# Reshaping a minibinder's interface with a putative Se/S carrier protein

The target is a putative Se/S carrier protein-like domain-containing protein from a Bacillota bacterium, possibly a single domain of it.

Target sequence: MYILMTFDSTHYALAAETILLEAKLSPDIQPTPRELSASCGLAIAIPLAEREQAKQLLQQNSISYRAIYRVSWADESRRERSYEEE

Starting minibinder, 91 residues: DPEEEGYVRVWARMRRKYRPKMPRRIEAFREALARGEDPEDLDEADIELLERIAEMSEEEFRELLREAFRSGDSRVPRVFLALLRAIMESQ

In silico complex, binder last:
């Protein structure tokens, strides 16, 4: 299970990744899944344990994100992801 | 230029991450185009660019990214993201 942050522009996504890396967190920038409503094609995956610190860092640096999802596997017999918006 | 360095670093890292899976997916795009399909809305020139991106050295790719950033050319990010999404969807 992990957190996926979506953005309204590539600029926001790249700025967010930079701030999170500088804070020694573990962001993983990746293509936004087609299932999610986002105007930007880049998203950031973050370990669940880092969720609160990541949100605080982006707020402190005035970095806007569109939405945050929890991502898990849909069920045991399938390799599909489930996205729950927070 | 910090913005250019950030741009180049991120895309180069994504290429390193997905590079092992790129050739097979690009071949699938080429096969679909040969059947008269338009995979991910990519044309022949887009697939040729992807083939070059998959084969070039990291130094060559970084220079390609610098040129794209400086010129405001969004084609490289566009075709590369389409490839990466297709790789993710096939996993």
């Amino acid at each position: 299970m992990y957190i996926l942050m979506t953005f309204d522009s590539t600029h926001y996504a790249l700025a967010a990744e930079t701030i999170l890396l500088e804070a020694k967190l573990s962001p993983d920038i990746q293509p936004t899944p087609r299932e999610l409503s986002a105007s930007c094609g880049l998203a950031i995956a973050i370990p669940l344990a880092e969720r609160e610190q990541a949100k605080q860092l982006l707020q402190q640096n005035s970095i806007s994100y569109r939405a945050i999802y929890r991502v898990s596997w849909a069920d045991e017999s399938r390799r599909e992801r489930s996205y729950e918006e927070e | 230029d910090p913005e250019e360095e950030g741009y180049v670093r991120v895309w180069a890292r994504m290429r390193r991450k997905y590079r092992p899976k790129m050739p097979r997916r690009i071949e699938a795009f080429r096969e679909a185009l040969a059947r008269g399909e338009d995979p991910e809305d990519l044309d022949e020139a887009d697939i040729e660019l992807l083939e070059r991106i998959a084969e070039m050295s990291e130094e060559e790719f970084r220079e390609l990214l610098r040129e794209a950033f400086r010129s405001g050319d969004s084609r490289v990010p566009r075709v590369f993201l389409a490839l990466l999404r297709a790789i993710m969807e096939s996993q």

The site combines a nonpolar patch with several charges. On the binder's first helix, Val10, Trp11 and Met14 cover target Leu14, Ile29, Gln30, Pro31 and Leu42, while Arg13 and Lys17 form salt bridges with target Glu17 and Asp28. From the fourth helix, Leu81, Leu84 and Met88 gather around target Pro31. The binder's Glu40, Arg85 and Glu89 meet target Arg34, which lies in a loop.

All structures and binding outcomes here are computed, and none is measured. Each round mutates the current lead, meaning the best design so far, and is judged against it. Residues belong to the binder unless labelled as the target's.

## The two helices facing the nonpolar patch

Round 1 changes leucine 81 to valine and arginine 85 to glutamine, and the binder ends up with about the same predicted affinity. The shorter Val81 rests on target Leu42 instead of Pro31, while Gln85 leaves the like-charged target Arg34 for target Pro31. The whole pose shifts, trading several contacts along the first helix, so neither mutation can be judged alone. The starting design remains the current lead.

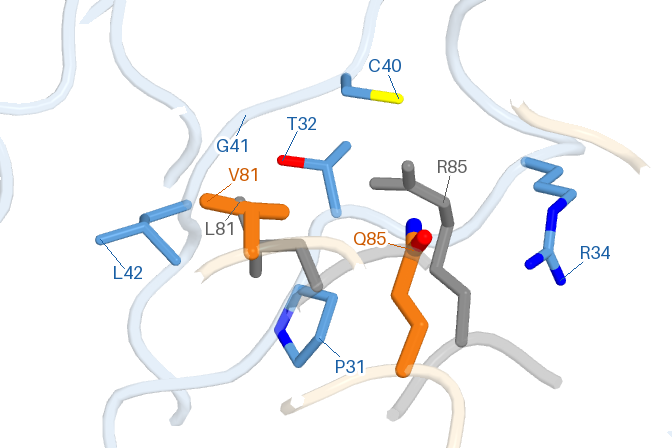
Leucine 81 to valine and arginine 85 to glutamine near target Pro31, Arg34 and Leu42, with old side chains gray, new ones orange and target residues blue. Each close-up shows one of several predicted models, with close polar atoms joined by dashes; the text counts only contacts that most of the models share.

If valine 10 is changed to proline, as in round 2, binding is predicted to be poorer. Val10 sits against target Leu14 and Ile29, whereas the variant cannot be placed reliably on the target. Proline lacks the backbone hydrogen that a helix uses for hydrogen bonding, so it probably distorts the first helix. Valine stays.

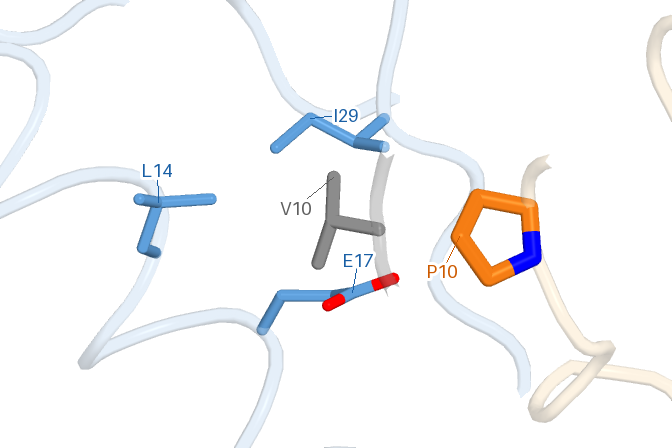
Valine 10 to proline, laid onto the earlier design's pose, beside target Leu14, Glu17 and Ile29.

With methionine 88 to tyrosine in round 3, the binder is expected to bind about as tightly. The ring keeps the contact with target Pro31 and extends to target Gln30. Elsewhere, Arg9 gains hydrogen bonds while Val10, Trp11 and Met14 each lose some packing. Gains and losses may cancel, and the mutation is not kept.

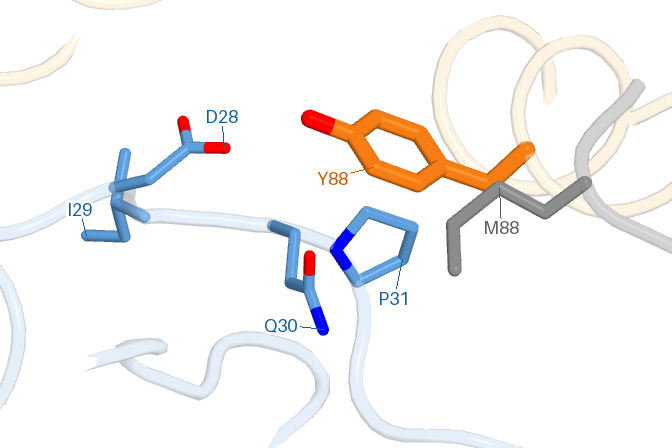
Methionine 88 to tyrosine, with target Asp28, Ile29, Gln30 and Pro31.

## The surface away from the target

Round 4 takes glutamate 31 to arginine and aspartate 38 to glutamate, and modelled binding ends up much as before. These positions, in the first helix and a loop, have no lasting contact with the target in either form, which may be why even a charge reversal is tolerated. Arg9 gains a hydrogen bond to target Thr18, but the current lead stands.

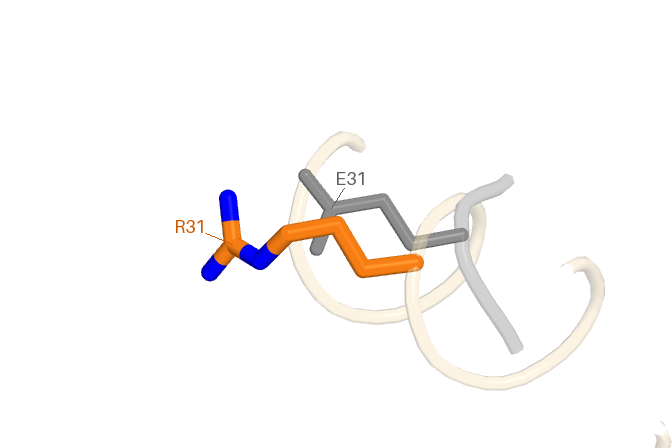
Glutamate 31 to arginine, with no target residue near enough to be drawn.

## Around target Gln30, Pro31 and Leu42

If tryptophan 11 goes to tyrosine and methionine 88 to histidine, as in round 5, binding is predicted to improve. Tyr11 lies against target Leu42 just as tryptophan does. In place of methionine's packing on target Pro31, His88 makes a hydrogen bond to target Gln30 and a backbone hydrogen bond with target Arg81. Arg85 also settles onto target Pro31 and Pro33, while Leu81 leaves the former.

The new polar contacts are a plausible source of the gain, but the mutations arrive together and neither can take sole credit. Both pass into the current lead.

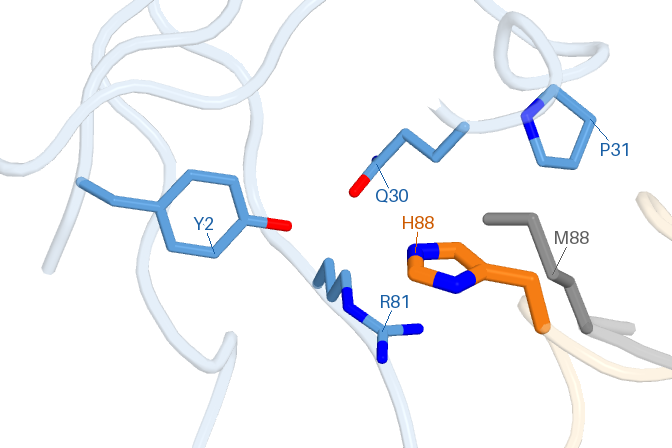
Methionine 88 to histidine, with target Gln30, Pro31 and Arg81.

With arginine 85 to phenylalanine in round 6, the binder is expected to bind less tightly. Arg85 stretches along target Pro31, Pro33 and Arg34, and the ring keeps only the prolines. Separating two positive charges might look helpful, yet the lost packing, or the accompanying loss of Arg9's salt bridge to target Glu17, seems to matter more. Arginine is retained.

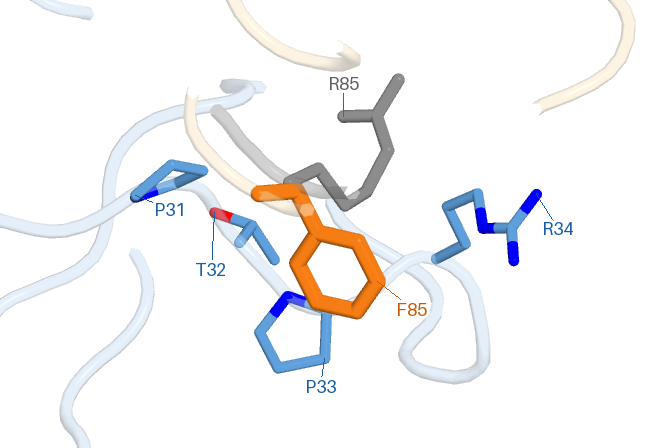
Arginine 85 to phenylalanine, beside the target loop from Pro31 to Arg34.

## The two ends of the binding face

In round 7, glycine 6 goes to lysine, and the binder ends up with far better predicted binding. Glycine hardly reaches target Leu14, whereas lysine lies against it, and neighboring Tyr7 now rests on target Thr10 and Leu14. Lysine's long hydrocarbon stem can cover nonpolar surface, and it favors a helix more than glycine does. Both properties may help seat the start of the first helix. Lys6 joins the current lead.

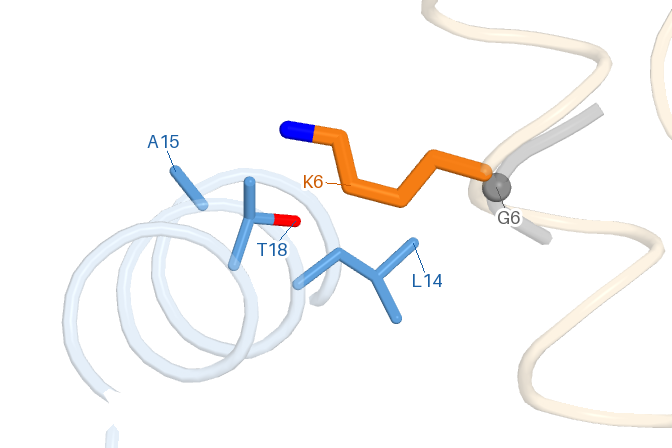
Glycine 6 to lysine, with target Leu14, Ala15 and Thr18.

If glutamine 91 is changed to threonine, in round 8, computed binding is comparable. The binder's last residue only grazes target Trp73 and Arg81, and threonine grazes just the latter. There appears to be little to lose here, and the mutation is left behind.

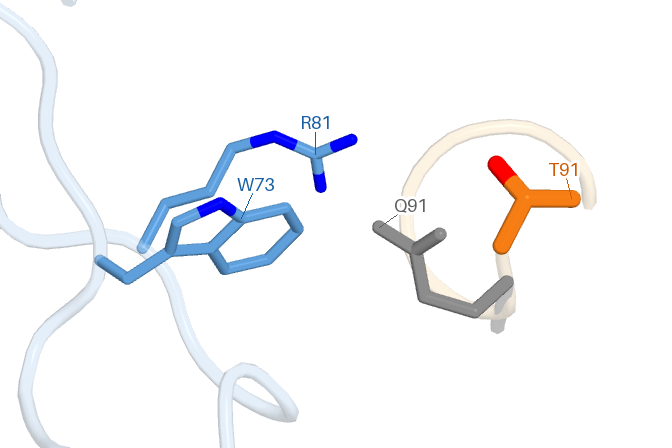
Glutamine 91 to threonine, near target Trp73 and Arg81.

## The charges around target Arg34 and Glu17

With arginine 85 to lysine in round 9, the binder is expected to bind far less tightly. Lysine remains against the positive target Arg34 but gives up target Pro31 and Pro33. It seems to pay the electrostatic cost without the packing that arginine's longer, flat-tipped side chain supplies. A new salt bridge from Glu89 to target Arg34 does not rescue it, and Arg85 stays.

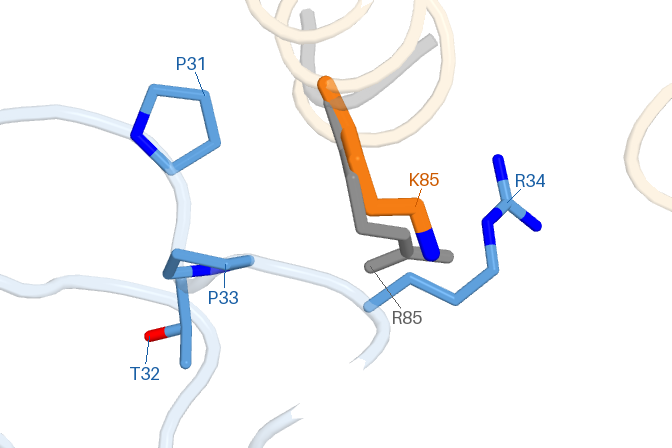
Arginine 85 to lysine, with target Pro31, Pro33 and Arg34.

As for glutamate 40 to tyrosine, in round 10, modelled binding ends up far worse. Glu40 reaches from a binder loop to form a salt bridge with target Arg34, which the neutral ring merely brushes. Tyr7 also loses target Thr10. The broken charge pair is the likeliest cause, and glutamate is kept.

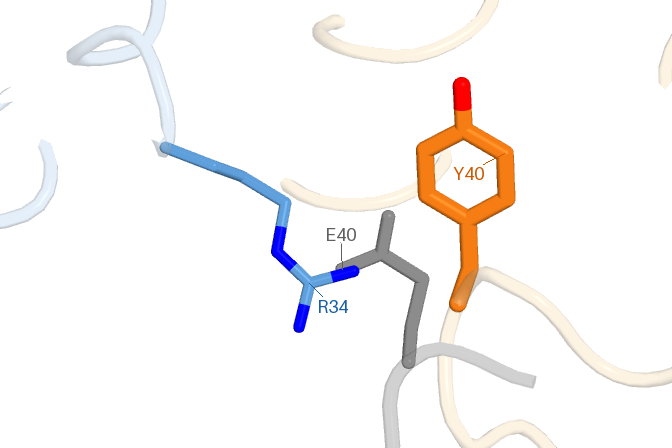
Glutamate 40 to tyrosine, beside target Arg34.

If lysine 6 is changed to glutamate, as in round 11, binding is predicted to be much poorer. Glutamate still lies on target Leu14 and even hydrogen bonds to target Thr18, but it brings a negative charge close to target Glu17. Repulsion probably outweighs the added bond, suggesting that charge matters here as well as reach. The current lead keeps Lys6.

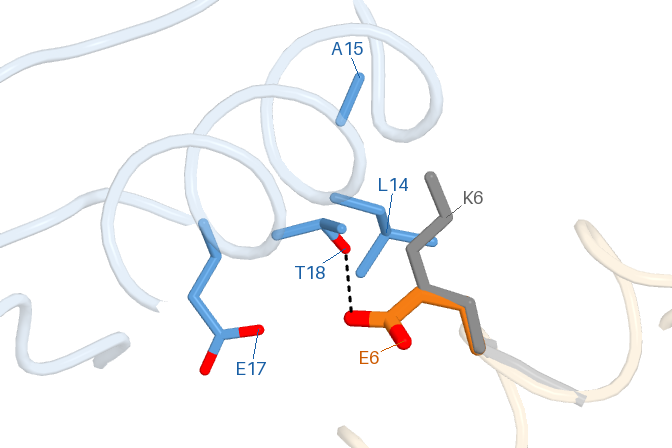
Lysine 6 to glutamate, with target Leu14, Glu17 and Thr18.

## Along the target stretch from Pro31 to Glu35

With glutamate 89 to serine in round 12, the binder is expected to hold on about as tightly. A hydrogen bond to the backbone of target Arg34 gives way to a glancing contact with target Arg81. That bond apparently contributes little, and the current lead is unchanged.

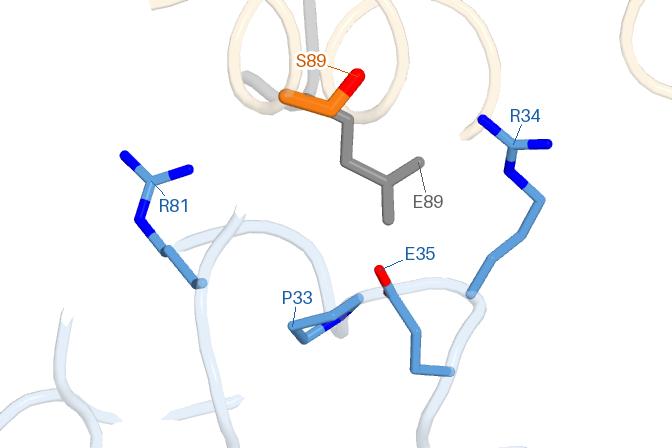
Glutamate 89 to serine, near target Arg34, Glu35 and Arg81.

Round 13 trims leucine 84 to alanine, and predicted binding ends up better. Leucine presses on target Pro31, which alanine scarcely reaches, so the local contact does not explain the gain. Elsewhere, however, Met14 meets target Pro31, Lys6 lies against target Glu17, and Gln91 gains a backbone hydrogen bond with target Arg81. Less bulk may let both helices settle more favorably. Ala84 is carried forward.

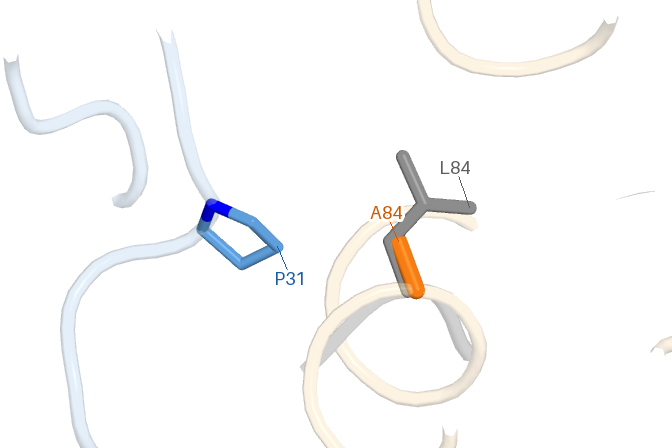
Leucine 84 to alanine, beside target Pro31.

If glutamate 40 goes to arginine, in round 14, computed binding is poorer. The salt bridge with target Arg34 becomes a meeting of like charges, although the two arginines do pack together and Arg85 gains a hydrogen bond to the backbone of target Thr32. As with tyrosine, losing the negative charge seems to be the problem. Glu40 stays.

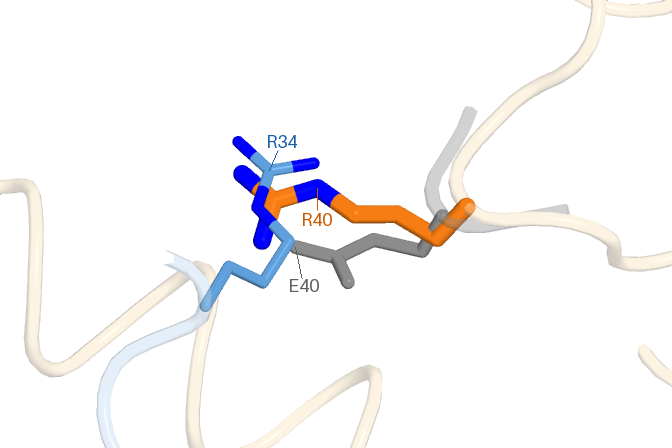
Glutamate 40 to arginine, beside target Arg34.

With glutamate 89 to leucine in round 15, the expected affinity is about the same. In the current lead, Glu89 sits near the like-charged target Glu35. Leucine removes that pairing and engages target Arg81 through packing and a backbone hydrogen bond, while Asp41 forms a salt bridge with target Arg34. The contacts do not explain why no gain follows, and leucine is not adopted.

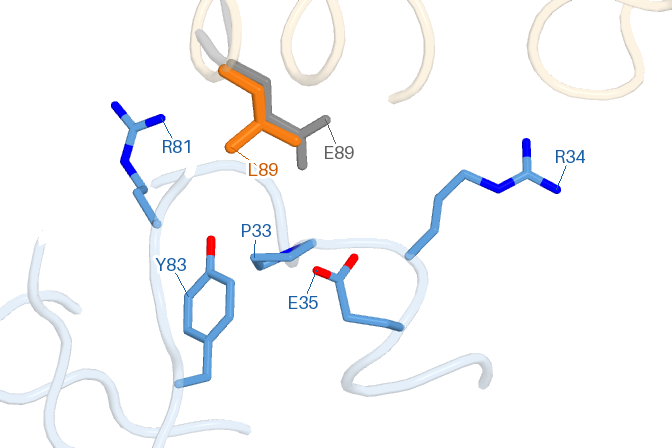
Glutamate 89 to leucine, with target Arg34, Glu35 and Arg81.

Round 16 tries arginine 85 to lysine with Ala84 now next door, and modelled binding again ends up far worse. This time lysine holds target Pro31 and Arg34 but still misses target Pro33, and Lys6 loses its packing and salt bridge with target Glu17. Both lysine variants thus keep the repulsion while covering less of the loop. Arginine remains.

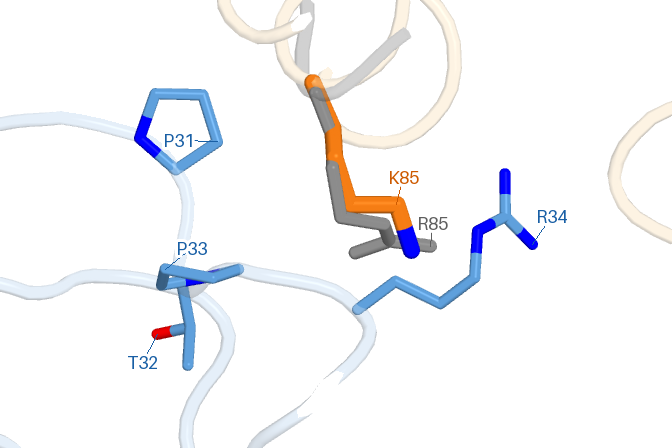
Arginine 85 to lysine, alongside target Pro31, Thr32, Pro33 and Arg34.

## The helical face and its outskirts

If tyrosine 11 goes to leucine and serine 74 to aspartate, as in round 17, binding is predicted to be poorer. Tyrosine rests on target Leu42, whereas leucine only skims it. Position 74, in the fourth helix, has no persistent target contact either way. Losing the ring is the more visible explanation, though an indirect effect of aspartate cannot be excluded. Neither mutation is kept.

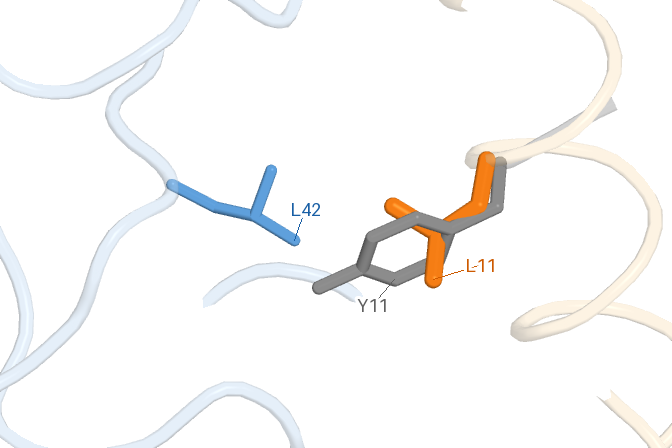
Tyrosine 11 to leucine, beside target Leu42.

With aspartate 1 to serine in round 18, the binder is expected to bind about as tightly. Neither residue engages the target steadily from this end of the chain. Asp41 again pairs with target Arg34 without evident benefit, and the current lead stands.

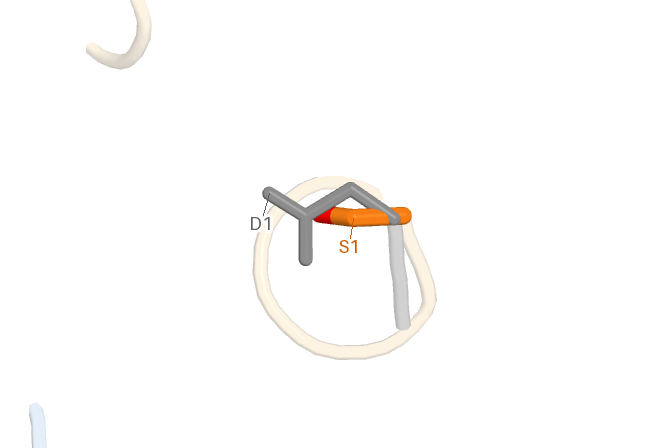
Aspartate 1 to serine, with no target residue close enough to show.

Round 19 returns lysine 6 to glycine and histidine 88 to methionine, and the binder ends up with weaker predicted binding. Glycine gives up lysine's packing on target Leu14 and Glu17, its salt bridge to the latter and its hydrogen bond to target Thr18. Nearby, Glu3 and Tyr7 lose target His11 and Thr10, respectively. Methionine still covers target Gln30 and Pro31 but lacks histidine's hydrogen bond. Either reversal could contribute, and both are discarded.

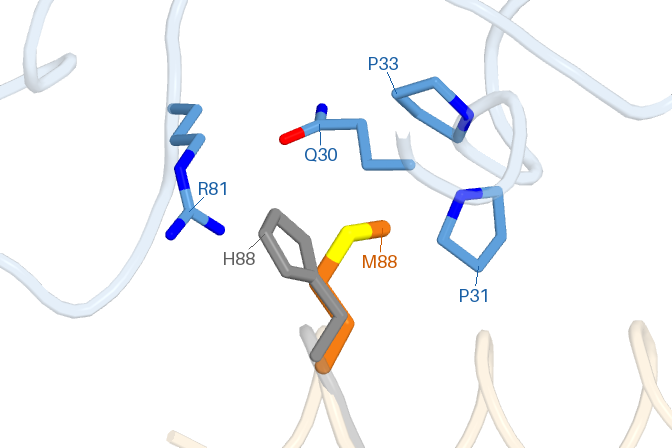
Histidine 88 to methionine, with target Gln30, Pro31, Pro33 and Arg81.

## The interface as a whole

The best design is the one from round 13, predicted to bind far better than the start and with a confidently modelled interface. It carries glycine 6 to lysine, tryptophan 11 to tyrosine, leucine 84 to alanine and methionine 88 to histidine.

Final sequence: DPEEEKYVRVYARMRRKYRPKMPRRIEAFREALARGEDPEDLDEADIELLERIAEMSEEEFRELLREAFRSGDSRVPRVFLALARAIHESQ

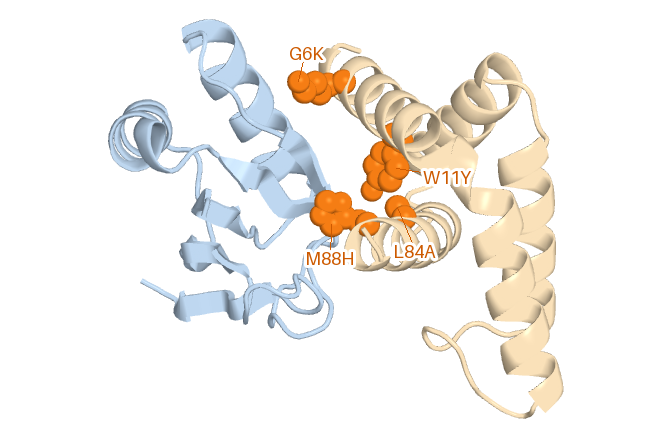
The final complex, with the target pale blue, the binder pale orange and side chains that differ from the start as orange spheres.

On the first helix, the predictions favor a long, positive side chain at position 6, where lysine covers target Leu14 and pairs with target Glu17. They favor valine over proline at position 10 and, less certainly, an aromatic ring at position 11 against target Leu42. Met14 adds packing, and Arg13 and Lys17 add salt bridges, though no round tests these three.

On the fourth helix, they favor a small residue at position 84 and arginine at 85, spanning target Pro31, Pro33 and Arg34. Glutamine at 85 is tolerated in its one test, alongside Val81 in a shifted pose. Histidine at 88, hydrogen bonding to target Gln30, is favored in combination with Tyr11. In the binder loop, glutamate at position 40 supplies the preferred negative partner for target Arg34.

The mutations tried at positions 1, 31, 38, 89 and 91 make little computed difference. The choices that the predictions count against are glycine or glutamate at 6, proline at 10, tyrosine or arginine at 40, and phenylalanine or, especially, the seemingly conservative lysine at 85.